Biochemist: The target is a Streptomyces thymidylate kinase, the enzyme that phosphorylates thymidine monophosphate.

Its sequence: MTTPPIVAFIGLDGAGKSTQIEMLKAAYEARGLSVFVHPNPSLQGLSARLDEVAVEHGYDDRFAMLGPDTHKIMTAAVKWMAMSSLGTAPEGTDLIIADRYAYCQIAAADALGASNRWLIEGLFRGLPEPTLTLFMDLDPALSVARVKARDPQEWIDHGFLTRMRAAYAALPQASAWTWIDADATFEEVHRRVLAAVEAKLGEAR

The starting design, a 69-residue minibinder: MSRRERADEAFRLFKRRLRRKLRRWLSPRFRPYADIFFEALEAAYERAAETIGLEAMYAANDLLRDPDE

Predicted complex (target, then binder):
Amino acid sequence: MTTPPIVAFIGLDGAGKSTQIEMLKAAYEARGLSVFVHPNPSLQGLSARLDEVAVEHGYDDRFAMLGPDTHKIMTAAVKWMAMSSLGTAPEGTDLIIADRYAYCQIAAADALGASNRWLIEGLFRGLPEPTLTLFMDLDPALSVARVKARDPQEWIDHGFLTRMRAAYAALPQASAWTWIDADATFEEVHRRVLAAVEAKLGEAR
Amino acid sequence: MSRRERADEAFRLFKRRLRRKLRRWLSPRFRPYADIFFEALEAAYERAAETIGLEAMYAANDLLRDPDE
Repeated sequence: MTTPPIVAFIGLDGAGKSTQIEMLKAAYEARGLSVFVHPNPSLQGLSARLDEVAVEHGYDDRFAMLGPDTHKIMTAAVKWMAMSSLGTAPEGTDLIIADRYAYCQIAAADALGASNRWLIEGLFRGLPEPTLTLFMDLDPALSVARVKARDPQEWIDHGFLTRMRAAYAALPQASAWTWIDADATFEEVHRRVLAAVEAKLGEAR
Repeated sequence: MSRRERADEAFRLFKRRLRRKLRRWLSPRFRPYADIFFEALEAAYERAAETIGLEAMYAANDLLRDPDE
């Protein structure tokens, strides 16, 4: 039995990835096809606890306390564990959707200035390559605005997101991604997503 | 050895090797706070344990190997 095709959604927080995942899933299910969305548990709880410890010890945040190398390997290991079963799906699955992929962790290492990028890349080397990677492209300022409207307490920084977008764009693999302009209505973005998926995988039967 | 037993063994090794790397990077004053991180890692493993890719885990363990091991 072959692994179902994997469509990965990557891009900045606030770019609408969750909405687009649900809309693509609904479009497939309306045609009688089974979709498995691979879980991507949030690091928000871990990050909040680490920030509490940092503040108790006189640091501004977990980044100041741990430094980029330590912070990045900690977070990447947790994310790698969550992604480690990518490609495994219930019997009869027609499409796997990955909510993010390894590129986020590599880009984050670069954006943080970590010297252990090679270890992060190495950790993710064993994951299956997505059949199609969709980069949900949004101006960092719009990303910040959307995230804060959703949760004013969520940590997010315009400078960091700017470095993240630049880090994504600098990856050698970026030229192979399909870049989706996410600064549009959810329906318009969905049409672009569906067209790209159908161009790569064929129309759903 | 069952598939689950192999996964558990690989995860124990992964934790041991990662803990050693963190000891090199964390100042001694902050090493006790690694418990917060390992709690999160263990929770992630428990969610993935039945479906984890054993070959990916073995590769990760190779990557983390200390030359002195």

Where does the binder sit?

Structural biologist: On a mostly helical surface including target Leu50, Met74, Trp80, Met81 and Leu123. All structures and outcomes here are computed predictions, not measurements.

Biochemist: Binder Arg29, in helix 2, grazes target His57 and Tyr59. Would Arg29Trp be preferred over the starting design?

Structural biologist: No, neither is predicted to bind better. Tryptophan finds no lasting contact, so its bulk probably adds little. The start remains the parent, our best design so far.

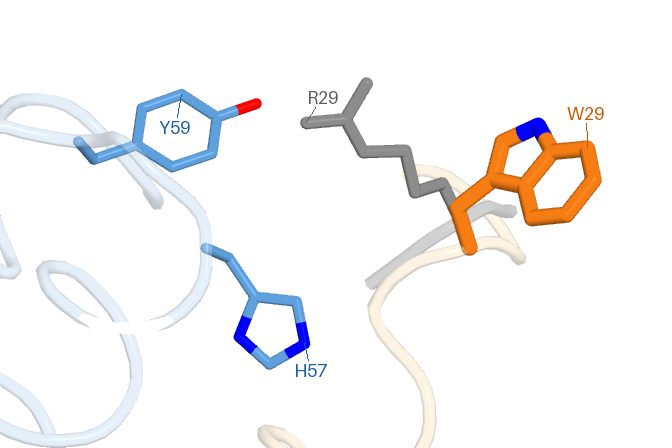
Arg29Trp near target His57 and Tyr59, with the old side chain gray, the new one orange and target residues blue. Here and below, any dashes link polar atoms that lie close in one sampled model; the text follows the consensus of the predictions, so the two can differ.

Biochemist: Binder Lys21, in helix 1, brushes target Leu119; binder Ala44, in helix 2, meets target Met81. What does Lys21Arg + Ala44Glu do to affinity?

Structural biologist: It raises predicted affinity greatly, making this the parent. Arginine rests against target Leu119, while glutamate reaches target Pro41 as well as Met81. Longer reach may help, though neither substitution can be credited alone.

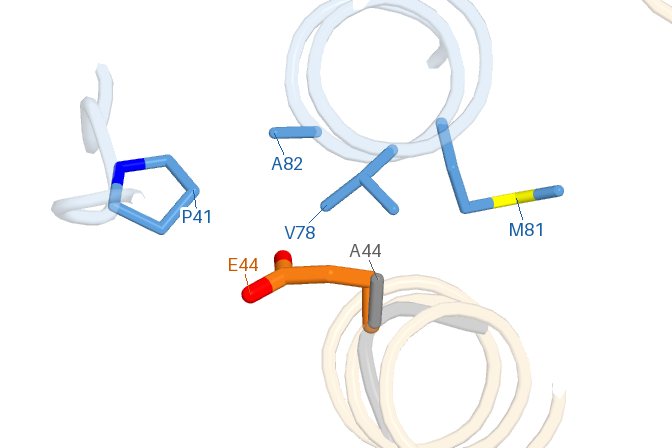
Ala44Glu with target Pro41, Val78, Met81 and Ala82.

Biochemist: Binder Phe14, in helix 1, contacts target Trp80 and Met81; binder Leu63, in helix 3, contacts target Leu119, Gly122 and Leu123. Is Phe14Ala + Leu63Met likely to strengthen binding?

Structural biologist: No, it is predicted to weaken it severely. No reliable pose emerges, so blaming the lost aromatic ring is only an inference.

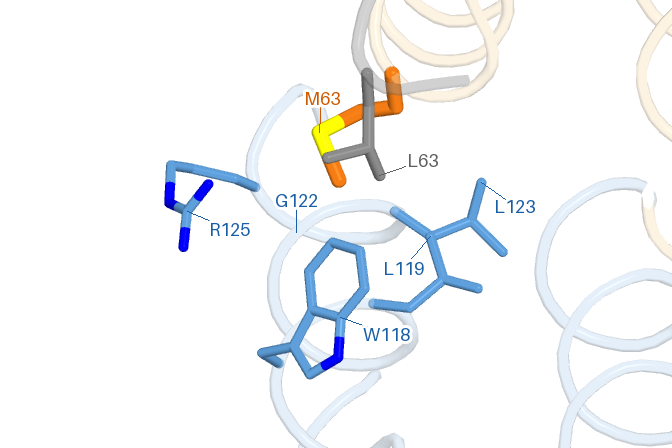
Leu63Met, overlaid on the parent's pose, with target Leu119, Gly122 and Leu123.

Biochemist: Binder Phe37, in helix 2, lies against target Met74, Ala77 and Val78. Is Phe37Met a stronger or weaker binder than the parent?

Structural biologist: Far weaker, as modelled. Methionine touches target Leu50 and Met74 but leaves Ala77 and Val78. A flexible chain probably fills this hydrophobic patch less well than a ring.

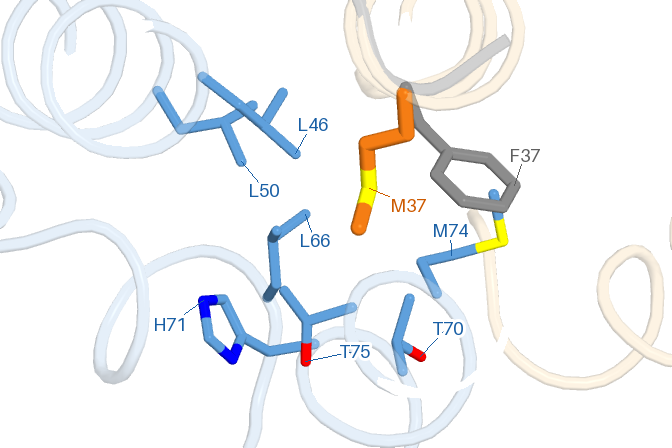
Phe37Met with target Leu46, Leu50 and Met74.

Biochemist: In helix 2, binder Ala40 touches target Leu46, and binder Glu44 touches target Pro41 and Met81. Is Ala40Leu + Glu44Trp enhancing, neutral or detrimental?

Structural biologist: Strongly detrimental to predicted affinity. The binder cannot be placed with confidence; one or both larger side chains may crowd the interface.

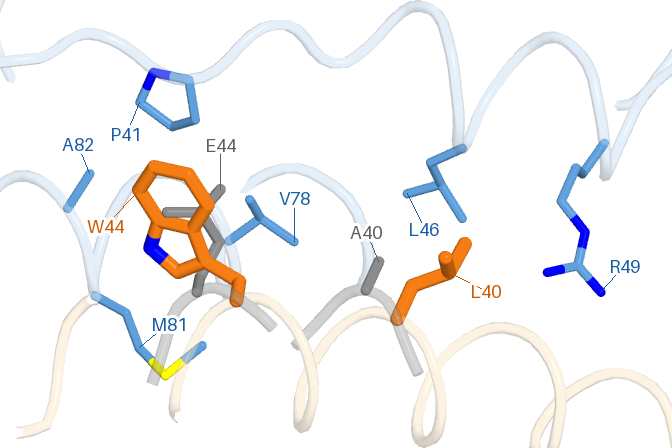
Ala40Leu + Glu44Trp with target Pro41, Leu46 and Met81.

Biochemist: Back to the ring on target Met74, Ala77 and Val78: would you label Phe37Leu beneficial, detrimental or neutral?

Structural biologist: Detrimental, by prediction. Leucine keeps only target Met74, and binder Arg21 loses target Leu119. Hydrophobicity alone seems insufficient without the ring's size and shape.

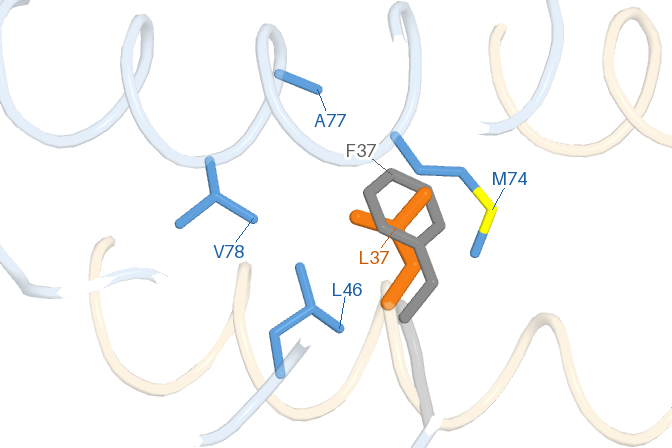
Phe37Leu with target Met74, Ala77 and Val78.

Biochemist: Binder Arg12, in helix 1, has no stable target contact. Binder Tyr33, in helix 2, touches target Val53, His57 and Met65, hydrogen-bonding to His57 and the Val53 backbone. Would Arg12Glu + Tyr33Leu be preferred?

Structural biologist: Yes, it is predicted to bind better and becomes the parent. Leucine trades the hydrogen bonds for a place among target Leu50, Val53 and Met65, which plausibly suit a nonpolar chain. Glutamate makes no lasting contact, though it could contribute indirectly.

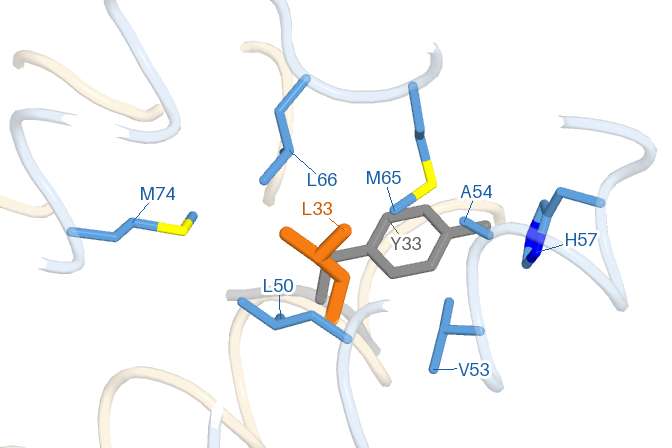
Tyr33Leu with target Leu50, Val53, His57 and Met65.

Biochemist: Binder Tyr45, in helix 2, touches target Met81, while binder Phe37 still covers its patch. What does Phe37Leu + Tyr45Leu do to affinity?

Structural biologist: It lowers computed affinity sharply. The pose shifts: binder Leu37 moves to target Met65 and Leu66, and binder Leu45 takes target Ala77, Val78 and Met81. The rings may help hold the helix in register.

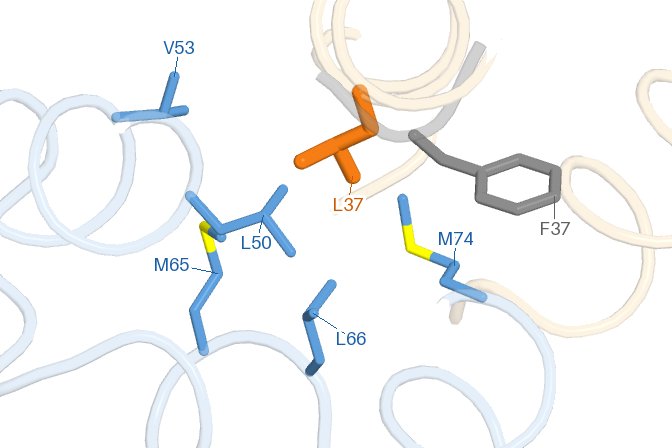
Phe37Leu, with the parent overlaid on the new pose, near target Met65, Leu66 and Met74.

Biochemist: Binder Leu63 spans target Leu119, Gly122 and Leu123. Is Leu63Ala likely to strengthen binding?

Structural biologist: Yes, that is the prediction, and it is carried forward. Alanine keeps only target Gly122, but binder Leu18 gains target Ala77 and binder Ile52 gains target Trp80. A smaller side chain may let the binder settle better elsewhere.

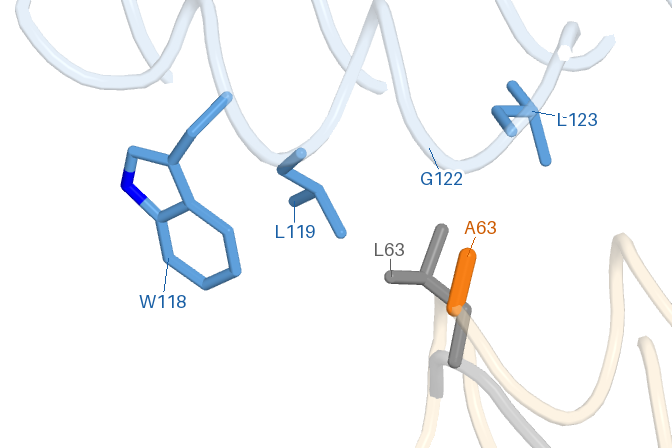
Leu63Ala with target Leu119, Gly122 and Leu123.

Biochemist: In helix 2, binder Arg29's backbone hydrogen-bonds to target His57, and binder Glu39 forms a salt bridge with target Arg49. Is Arg29Asn + Glu39Trp stronger or weaker?

Structural biologist: Neither; modelled binding is equivalent, so the parent stays. Asparagine retains the backbone bond, while tryptophan has no steady partner. The salt bridge appears dispensable.

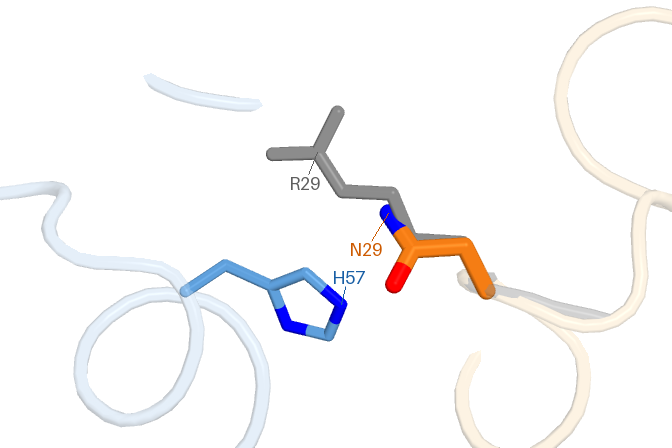
Arg29Asn beside target His57.

Biochemist: Binder Ile36, in helix 2, leans on target Arg49 and Leu50. How would you classify Ile36Val?

Structural biologist: Neutral for predicted affinity, and not retained. Valine, also branched and nonpolar, keeps both contacts, which probably suffices.

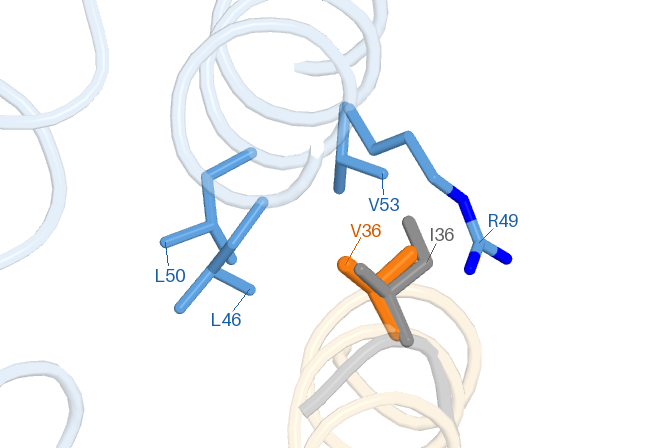
Ile36Val with target Arg49 and Leu50.

Biochemist: Binder Phe11, in helix 1, touches target Met81; binder Phe30, in helix 2, touches target His57 and Met65. Which label fits Phe11Leu + Phe30Asp?

Structural biologist: Detrimental, as computed. Leucine scarcely reaches target Met81, and aspartate hydrogen-bonds to target His57 but loses Met65. That bond apparently cannot repay the lost packing.

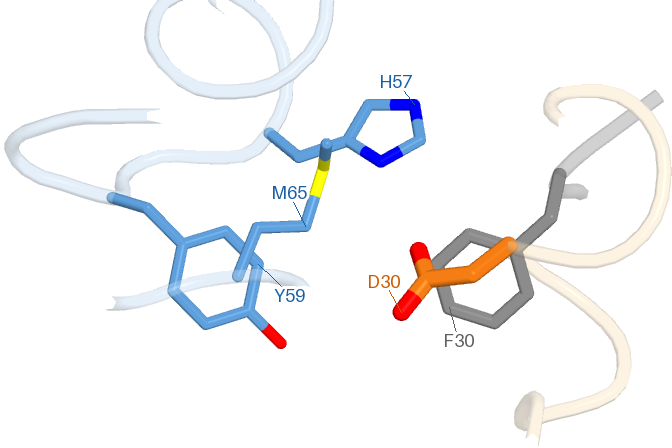
Phe30Asp with target His57, Tyr59 and Met65.

Biochemist: In helix 1, binder Leu18 meets target Ala77, and binder Arg21 meets target Leu119. Would Leu18Tyr + Arg21Ile be preferred?

Structural biologist: No, the parent is expected to bind better. Both positions keep their partners and add target Ile73, with tyrosine bonding to its backbone and reaching target Leu123. However, binder Phe14 loses target Met81, and binder Trp25 loses target Met65 and Leu66, perhaps outweighing those gains.

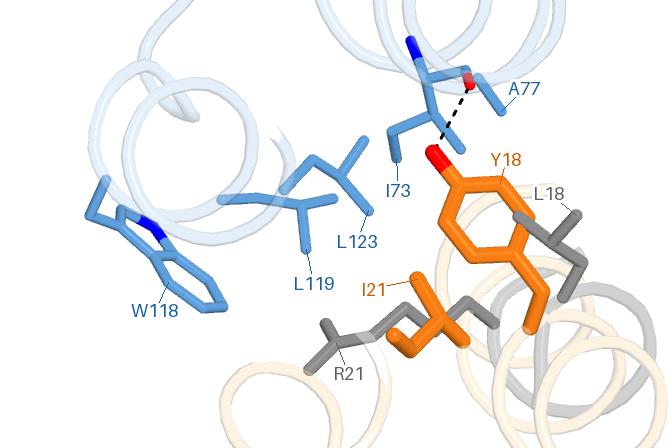
Leu18Tyr + Arg21Ile with target Ile73, Ala77, Leu119 and Leu123.

Biochemist: At those same contacts with target Ala77 and Leu119, what does Leu18Glu + Arg21Ala do?

Structural biologist: It lowers predicted affinity greatly, leaving no trustworthy pose. Burying a charge and shortening the neighbouring side chain could both be costly.

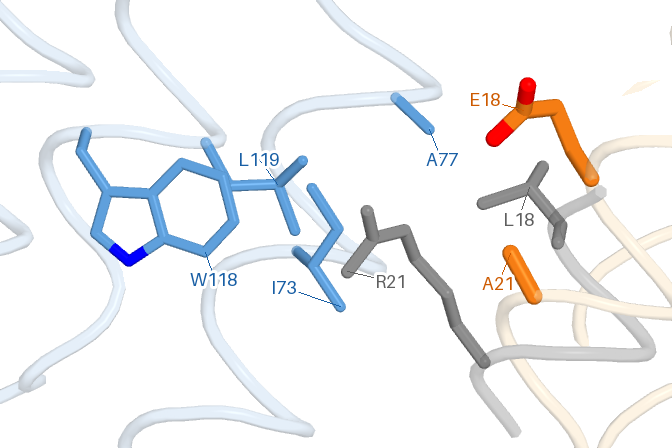
Leu18Glu + Arg21Ala with target Ile73, Ala77 and Leu119.

Biochemist: Binder Leu22, in helix 1, contacts target Met74; binder Ala60, in helix 3, contacts target Trp80. Is Leu22Ala + Ala60Gly likely to strengthen binding?

Structural biologist: No, modelled binding is much weaker. The new alanine loses target Met74, and glycine only skims target Trp80 and Leu123. Lost hydrophobic packing is a likely cause, and glycine may also loosen the helix.

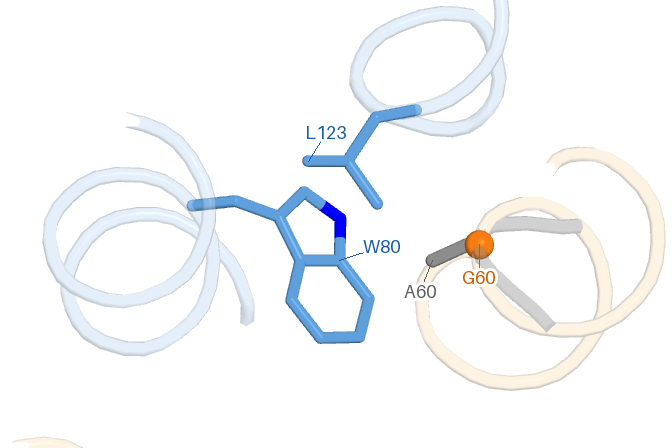
Ala60Gly with target Trp80 and Leu123.

Biochemist: In helix 2, binder Glu44 touches target Met81, while binder Ala48 grazes target Met81, Ser84 and Ser85. Is Glu44Gln + Ala48Glu stronger or weaker?

Structural biologist: Neither, by prediction, so the parent stands. Both new residues touch target Met81 and Ala82, and binder Glu48 hydrogen-bonds to target Ser85. Losses elsewhere, including binder Ile52 leaving target Trp80, may cancel the gains.

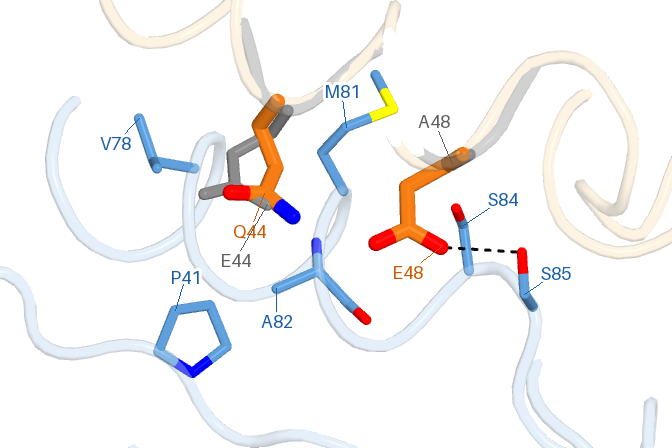
Glu44Gln + Ala48Glu with target Met81, Ala82 and Ser85.

Biochemist: Which design is best overall?

Structural biologist: The one carrying Arg12Glu + Lys21Arg + Tyr33Leu + Ala44Glu + Leu63Ala, predicted to bind far better than the start, with a confidently modelled interface.

Its sequence: MSRRERADEAFELFKRRLRRRLRRWLSPRFRPLADIFFEALEAEYERAAETIGLEAMYAANDALRDPDE

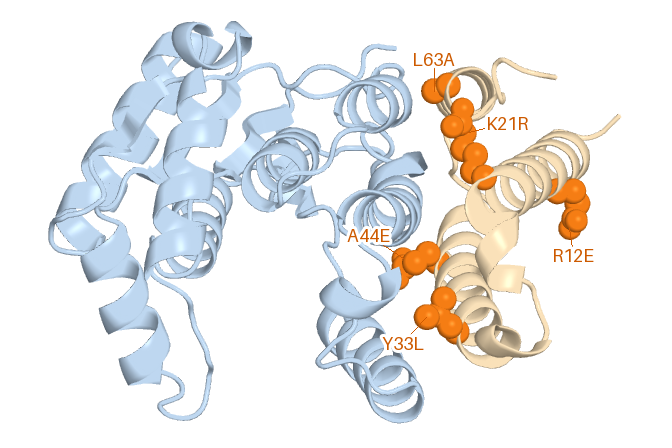
The final complex, target pale blue and binder pale orange, with side chains that differ from the start as orange spheres.

Biochemist: What does this target want from a binder?

Structural biologist: The predictions favor fitted hydrophobic packing, most clearly binder Phe37 on target Met74, Ala77 and Val78, and a small Ala63 facing target Gly122. Paired substitutions suggest, less directly, keeping the binder's aromatics at 11, 14, 30 and 45, leucines at 18, 22 and 33, alanines at 40 and 60, arginine at 21, and glutamate or glutamine at 44. Binder positions 29, 36 and 39 tolerate the replacements tried.

The predictions disfavor replacing the central ring and, within pairs, introducing charge at hydrophobic contacts, enlarging binder positions 40 and 44, or trimming 22 and 60. Extra hydrogen bonds do not reliably improve modelled binding when packing is lost elsewhere.